Residue replacements in a minibinder against an Amycolatopsis DUF6292 protein

The target is a DUF6292 domain-containing protein from Amycolatopsis.

Target sequence, possibly a single domain: MPFTARPQIGPDLEFSTRLREYVHRVSVAIGVGWESCAVDTSSPATGYIAVDWRLPGHADRDVAVLWDETQGWSVAIETHSGEDLIVVALLGGSLTPDPSAVADFLADVRGGTLAAPGAPVVPLPRPDLTASLDRHAAAPLLS

Starting binder sequence: MVERILRYLIKKAVGNDKDYEIYEYFDGDNLVVEVWHKRRIYVYIFPRDPDDPDKFNEPIIRRYPREGQ

Here is the predicted structure of the unmutated complex.
Amino acid sequence: MPFTARPQIGPDLEFSTRLREYVHRVSVAIGVGWESCAVDTSSPATGYIAVDWRLPGHADRDVAVLWDETQGWSVAIETHSGEDLIVVALLGGSLTPDPSAVADFLADVRGGTLAAPGAPVVPLPRPDLTASLDRHAAAPLLS
Amino acid sequence: MVERILRYLIKKAVGNDKDYEIYEYFDGDNLVVEVWHKRRIYVYIFPRDPDDPDKFNEPIIRRYPREGQ
């Protein structure tokens, strides 16, 4: 057996796996695939989904769907250089809503009929966030 | 799509600091992008889609300390 560095199994791997799975379920719900997604678990943990549609009033800008462990889901436009993301709508409420709730939010933002955002997101400690993400992995696919 | 994802990852990794180097290469079917920044090396591995040779999927992200710094 060659001497090599072994991967370390710990809370970060479990969290990373569950966050990636959740973001992927949301991406499927909004009609995009793995090629449009990225998840970065360094603090604060974030998710990114690139979409190919544009927003009313911002037809010349690329659009990203973002997740952040402190702010939850949002929609952002990309600057001309692509260096910055400018949030134009926040979902609010839960950090880990059902993927269909995210899809409904995006349909409202795309249609220009955005309701006021829900209550500000309350951040969760990583173990509680991991448990919340796990509930989505267990329930929606076994109908 | 890789380009948009890379901009997002690099911006999160290095912020507004422009003092970094990028190296891009293929490792088999995978596109590998290394970002060498002050104290860290960020490695983004974009696996090629097994069903579409023109497509890359969600990247794997690795972070390494830079030589005993």
């Amino acid at each position: 057996m060659p001497f090599t560095a072994r991967p370390q199994i710990g809370p970060d791997l479990e969290f990373s796996t569950r966050l990636r799975e959740y973001v992927h379920r949301v991406s499927v719900a909004i009609g995009v695939g793995w090629e449009s997604c990225a998840v970065d678990t360094s603090s604060p943990a974030t998710g990114y989904i690139a979409v190919d549609w544009r927003l009313p009033g911002h037809a010349d800008r690329d659009v990203a769907v973002l997740w952040d462990e402190t702010q939850g889901w949002s929609v952002a436009i990309e600057t001309h250089s692509g260096e910055d993301l400018i949030v134009v709508a926040l979902l609010g409420g839960s950090l880990t809503p059902d993927p269909s709730a995210v899809a409904d939010f995006l349909a409202d933002v795309r249609g220009g009929t955005l309701a006021a955002p829900g209550a500000p997101v309350v951040p969760l400690p990583r173990p509680d966030l991991t448990a919340s993400l796990d509930r989505h992995a267990a329930a929606p696919l076994l109908s | 799509m890789v380009e948009r994802i890379l901009r997002y990852l690099i911006k999160k990794a290095v912020g507004n600091d422009k003092d970094y180097e990028i190296y891009e290469y293929f490792d088999g079917d995978n596109l590998v992008v290394e970002v060498w920044h002050k104290r860290r090396i960020y490695v983004y591995i974009f696996p090629r889609d097994p069903d579409d040779p023109d497509k890359f999927n969600e990247p794997i992200i690795r972070r390494y300390p830079r030589e005993g710094q």

All structures and binding effects described here are predictions, and none has been measured.

The first round tests Arg4Glu against the starting design, our initial reference. In the binder's first helix, Arg4 packs against target Ala50 and Asp62, hydrogen bonds to the backbone of Val51 and Val63, and forms salt bridges with Asp62 and Glu78. Following Arg4Glu, the binder is predicted to bind much more weakly. Glutamate loses those interactions and brings negative charge close to Asp62, so repulsion probably adds to the cost.

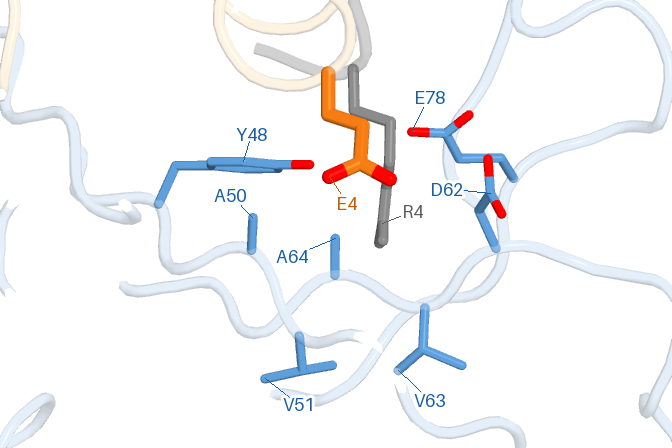
Arg4Glu near target Ala50, Asp62 and Glu78, with the old side chain in gray, the new one in orange and target residues in blue. Only one of the repeated predictions is pictured each time, with dashes for its possible hydrogen bonds; the description keeps to bonds found in a majority of the models.

Phe56Leu changes a binder loop residue that only grazes target Glu35. The mutant should bind about as well as the reference, which stays in place. Leucine makes the same marginal contact, and although binder Lys55 gains a salt bridge with Glu35, the aromatic ring itself seems dispensable.

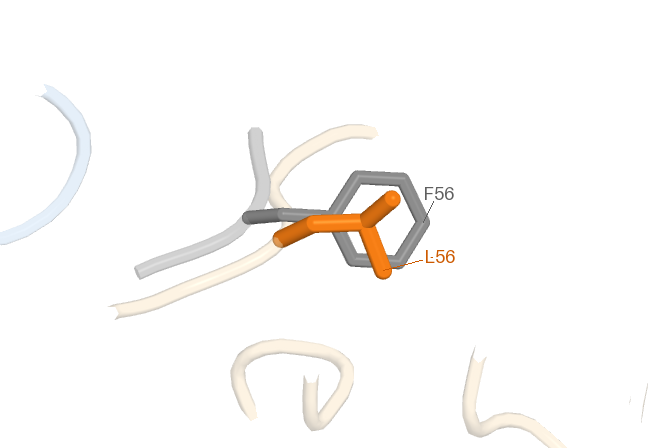
Phe56Leu, with no target residue close enough to be drawn.

Next door, Asn57Tyr replaces a side chain that rests on target Trp34. This is a probable wash for binding, and it is not adopted. Tyrosine finds no lasting contact, which suggests that the asparagine's packing is worth little in this design.

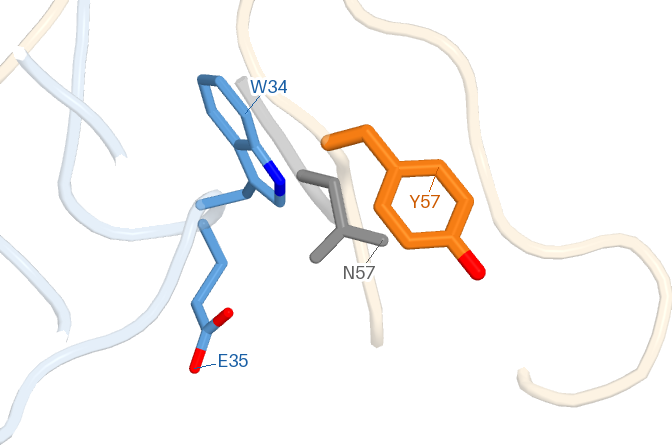
Asn57Tyr beside target Trp34 and Glu35.

Arg4Leu puts a hydrophobic side chain where arginine pairs with target Asp62 and Glu78 and bonds to the nearby backbone. With this replacement, predicted binding is weaker. Leucine still packs on Ala50 and Asp62, but it offers neither charge nor side-chain hydrogen bonds. Binder Arg7 picks up a salt bridge with Asp62, apparently without making up the difference.

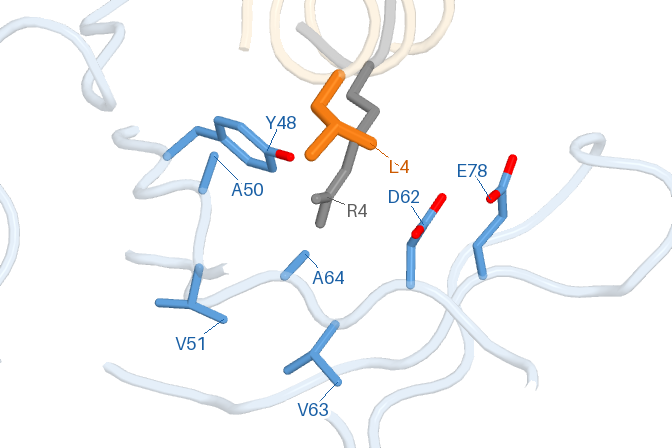
Arg4Leu among target Ala50, Val51, Asp62, Val63 and Glu78.

The next round combines Arg39Lys, in a binder loop, with Tyr42His, in the third strand. Neither original residue has a steady contact with the target. The double mutant should bind more avidly, and it becomes the reference. The new residues make no steady contact either, while binder Lys12 gains a hydrogen bond to target Ser42 and binder Lys18 loses its salt bridge with target Glu83. The contacts offer no clear explanation, and neither replacement can be credited alone.

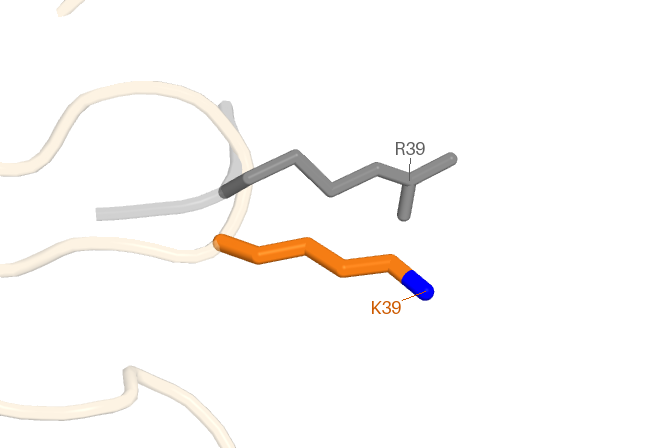
Arg39Lys, with no target residue near enough to be shown.

Lys12Ile comes paired with Arg66Met. In the binder's helix, Lys12 forms a salt bridge with target Asp40, packs on Asp40 and Thr46, and hydrogen bonds to Ser42, Thr46 and the backbone of Asp40, Ser42 and Pro44. Binder Arg66, in a loop, has no stable contact. The pair is a probable impairment to binding. Ile12 keeps only the packing on Asp40, and Met66 stays off the target. Losing the lysine's amino group from this oxygen-rich site is the likely cause, though the two effects are not separated.

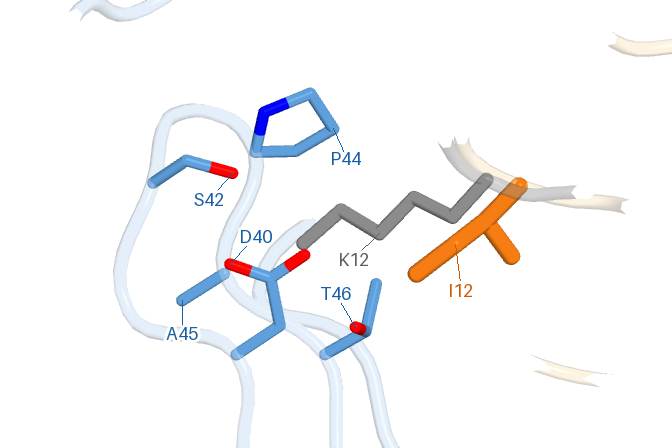
Lys12Ile by target Asp40, Ser42, Pro44 and Thr46.

Arg40Leu alters a residue in the binder's third strand that has no persistent target contact. Following the replacement, the binder is expected to bind more strongly, and Leu40 is carried forward. The leucine itself just brushes target Ile9, but binder Glu34, Trp36 and Val43 now pack against target Phe3. Exchanging a charge for a hydrophobic group may help the target's N-terminal segment settle against the binder's sheet.

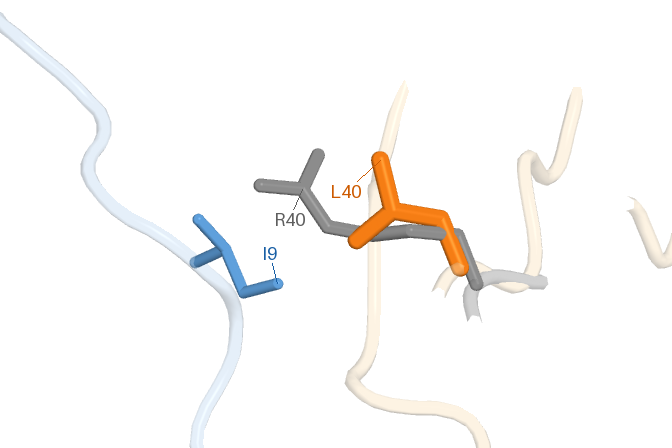
Arg40Leu with target Ile9.

In the binder's fourth strand, Tyr64Leu replaces a ring that packs on target Phe3, Thr4 and Gln8. This mutant should bind less avidly than the reference. Leucine holds none of these contacts, and binder Glu34, Trp36 and Ile41 also lose their packing on Phe3. The broad tyrosine ring plausibly supports the N-terminal segment in a way the smaller side chain cannot.

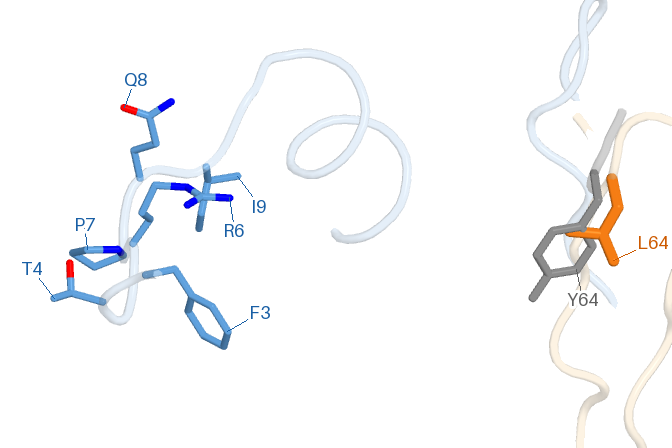
Tyr64Leu alongside target Phe3, Thr4, Gln8 and Ile9.

Arg7Ser shortens a side chain in the binder's helix that lies against target Gly82. The predicted effect on binding is an impairment. Serine scarcely reaches Ser81 and Gly82. Beyond the lost packing, it removes positive charge near an acidic stretch of the target and is a poorer helix former, and either could contribute.

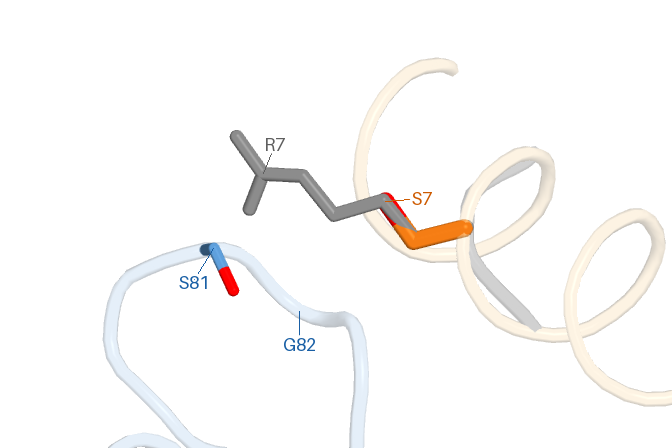
Arg7Ser next to target Ser81 and Gly82.

Glu58Ala trims a binder loop residue that, in the current reference, packs on target Arg20 and His24 and hydrogen bonds to His24. After this replacement, modelled binding is stronger, and the mutant becomes the reference. Ala58 makes a backbone-to-backbone hydrogen bond with target Trp34 and packs on Trp34 and Cys37. Binder Ile5, Leu9 and Asn57 gain packing on target Cys37, Ala38 and Trp34, respectively, while binder residues 62 to 64 give up contacts with target Gln8 and Ile9. The small methyl group probably lets the loop and helix seat more snugly.

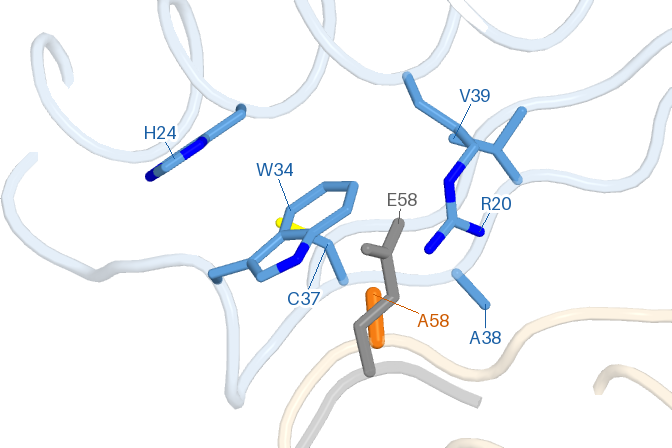
Glu58Ala among target Arg20, His24, Trp34 and Cys37.

Tyr8Phe and Asn57Phe are then made together. In the binder's helix, Tyr8 packs on target Ala38 and Tyr48 and hydrogen bonds to Thr46. Binder Asn57 packs on target Trp34 and now also bonds to the backbone of Glu35. The double mutant should bind less well than the reference. Phe8 packs on Thr46, Tyr48 and Leu85, and Phe57 on Trp34 and Glu35, but both positions lose their hydrogen bonding. This round alone cannot say which change matters.

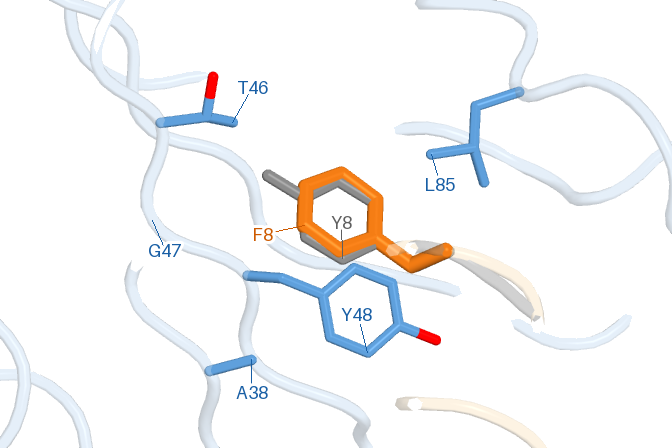
Tyr8Phe with target Ala38, Thr46, Tyr48 and Leu85.

Ala58Gln lengthens the residue that sits on target Trp34 and Cys37 and bonds to the Trp34 backbone. It is a probable impairment to binding, and a large one. Glutamine packs on Arg20, Trp34, Cys37 and Ala38, but the backbone bond disappears. So do the hydrogen bonds from binder Asn57 to target Glu35 and from binder Pro59 to target Arg20. The longer side chain seems to lever the loop out of position.

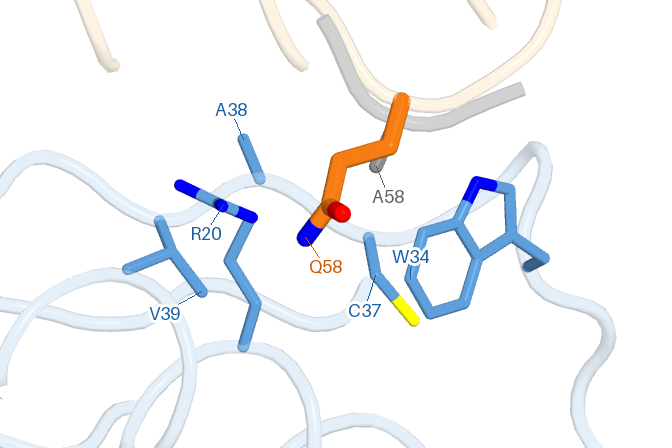
Ala58Gln near target Arg20, Trp34, Cys37 and Ala38.

Tyr8Phe now appears alone, taking the hydroxyl from the ring that packs on target Ala38 and Tyr48 and bonds to Thr46. The binder is predicted to bind about as strongly as before, and the reference keeps its tyrosine. Phenylalanine again packs on Thr46, Tyr48 and Leu85, so the hydroxyl looks expendable. That points to Asn57Phe, alone or in combination, for the earlier pair's decline. Tyrosine was tolerated at 57, but that was before the asparagine had its bond to Glu35.

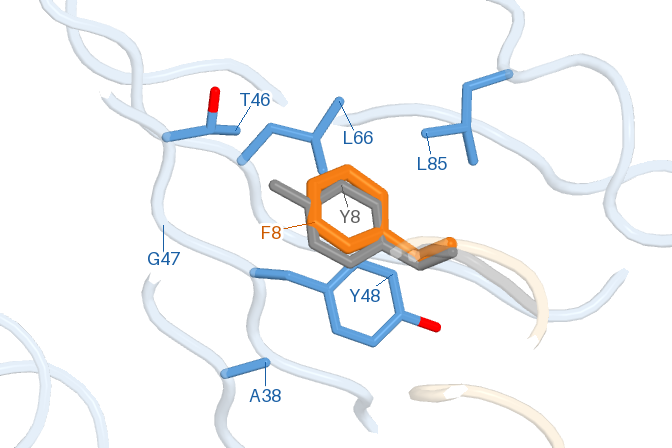
Tyr8Phe on its own, with target Ala38, Thr46, Tyr48, Leu66 and Leu85.

Arg4Ile and Ile5Ser change adjacent residues of the binder's helix. Arg4 holds the polar network around target Asp62 and Glu78, while Ile5 packs on target Ser36, Cys37 and Tyr48. This mutant should bind far less avidly than the reference. Ile4 packs only on Tyr48, and Ser5 merely skims Glu35, Cys37 and Ala38. Losing a charged anchor and neighbouring hydrophobic packing together would account for this, although their shares are unknown.

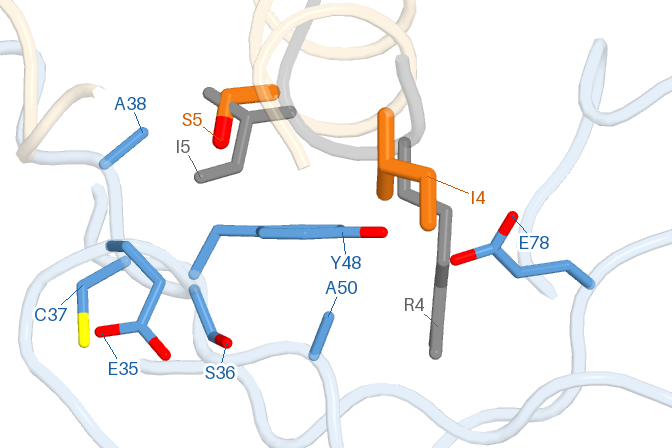
Arg4Ile and Ile5Ser facing target Ser36, Cys37, Tyr48, Ala50 and Glu78.

Phe56Lys introduces a positive charge where the binder's phenylalanine lightly touches target Glu35. The result is a probable loss of binding strength. Lysine packs on Glu35 without forming a salt bridge, while binder Lys55 loses its packing there and binder Asn57 loses its bond to the Glu35 backbone. Since leucine was tolerated earlier, a hydrophobic residue at 56 may help hold the loop's shape.

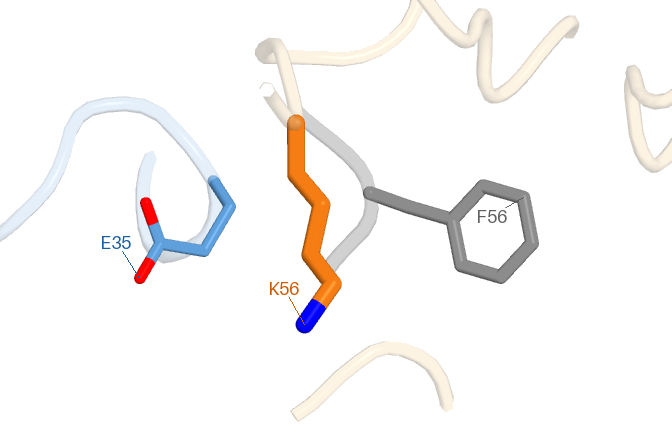
Phe56Lys beside target Glu35.

Ala58Phe places an aromatic ring where alanine meets target Trp34 and Cys37. Following this replacement, the binder is expected to bind more weakly. Phenylalanine keeps the backbone bond to Trp34 and spreads over Arg20, Val23, Trp34, Cys37, Ala38 and Val39. As with glutamine, however, binder Leu9 leaves target Ala38 and binder Asn57 loses its bond to target Glu35. Extra bulk appears to cost the neighbours more than it gains, and the surviving backbone bond may be why phenylalanine suffers less than glutamine.

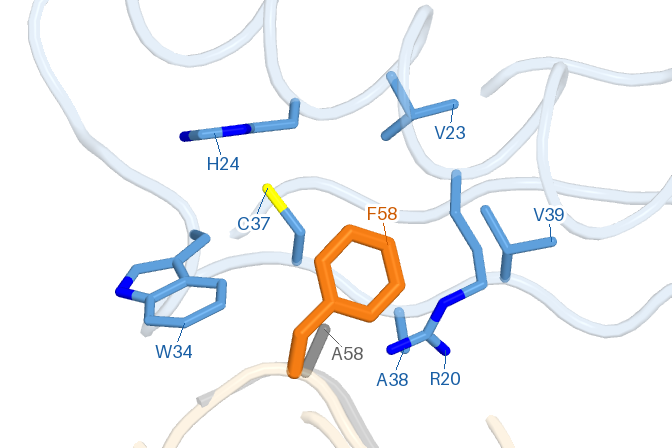
Ala58Phe among target Arg20, Val23, Trp34, Cys37, Ala38 and Val39.

Arg4Glu returns together with Pro59Gly. Binder Arg4 bridges target Asp62 and Glu78, and binder Pro59, in the loop, packs on target Ala38 and bonds through its backbone to Arg20. The double mutant should bind much less avidly. No reliable bound arrangement emerges, so its contacts cannot be read. The charge reversal was already very costly alone, and although glycine could loosen the loop, its contribution is unresolved.

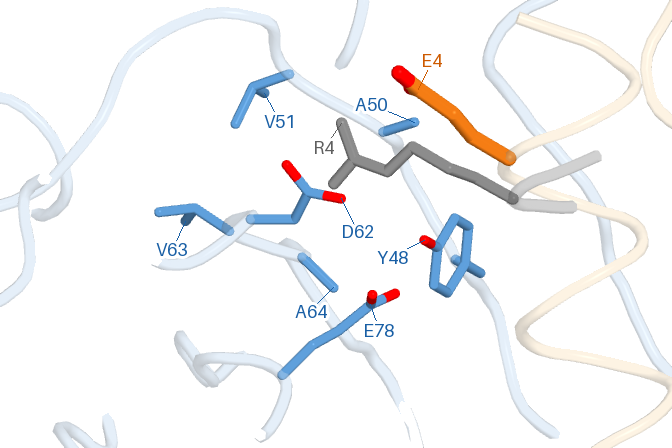
Arg4Glu in the double mutant, with target Ala50, Asp62 and Glu78.

Arg4His offers a shorter polar side chain in place of the arginine that reaches target Asp62, Glu78 and the backbone of Val51 and Val63. This is a probable impairment to binding, and the reference stands. Histidine keeps only a hydrogen bond to Asp62, while binder Arg7 takes up a salt bridge with Glu78. Being mostly uncharged at neutral pH, histidine presumably lacks both the charge and the reach this site needs.

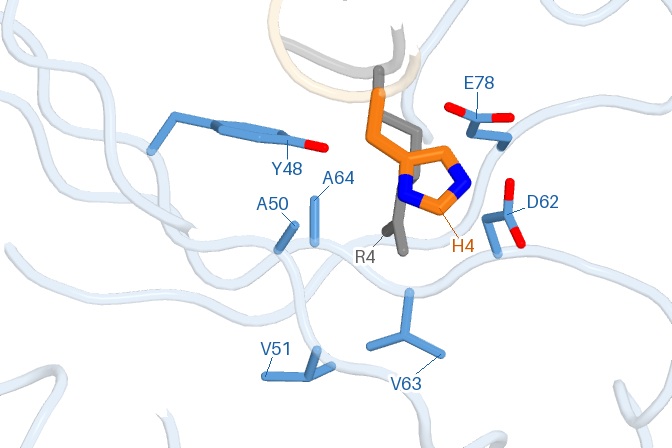
Arg4His with target Val51, Asp62, Val63 and Glu78.

The best design overall carries Arg39Lys, Arg40Leu, Tyr42His and Glu58Ala. It is predicted to bind far better than the starting design, and its interface is modelled with confidence.

Final binder sequence: MVERILRYLIKKAVGNDKDYEIYEYFDGDNLVVEVWHKKLIHVYIFPRDPDDPDKFNAPIIRRYPREGQ

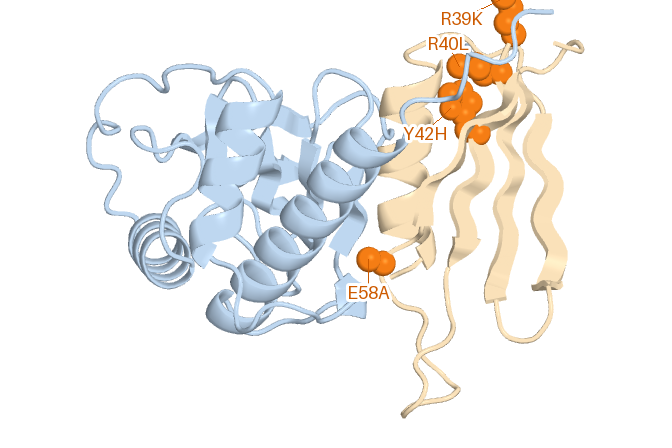
The final complex, with the target in pale blue, the binder in pale orange and the side chains that differ from the start as orange spheres.

The predictions favor a binder helix with positive anchors on either side of a hydrophobic patch. Position 4 wants arginine, whose guanidinium group engages both target Asp62 and Glu78 and the adjacent backbone. Position 12 appears to want lysine for the site around target Asp40, Ser42 and Thr46. Between them, binder Ile5, Leu9 and an aromatic ring at 8, either tyrosine or phenylalanine, cover target Ser36 to Ala38 and Tyr48. Binder Arg7 is preferred to serine. Binder Lys11 and Arg63 form salt bridges with target Asp84 and Asp40, respectively, though neither was varied.

In the binder's loop, the models favor a small residue at 58, with alanine bringing the backbone against target Trp34, flanked by Asn57 and Pro59 and preceded by a hydrophobic residue at 56. On the sheet they favor Leu40 and Tyr64, although the associated contacts with the target's N-terminal segment are not a steady part of the final interface. Binder Lys39 and His42 are supported only as a pair. The changes to avoid are negative charge at 4, removal of either basic anchor, lysine at 56, and longer or bulkier side chains at 58, where added contacts come with weaker predicted binding.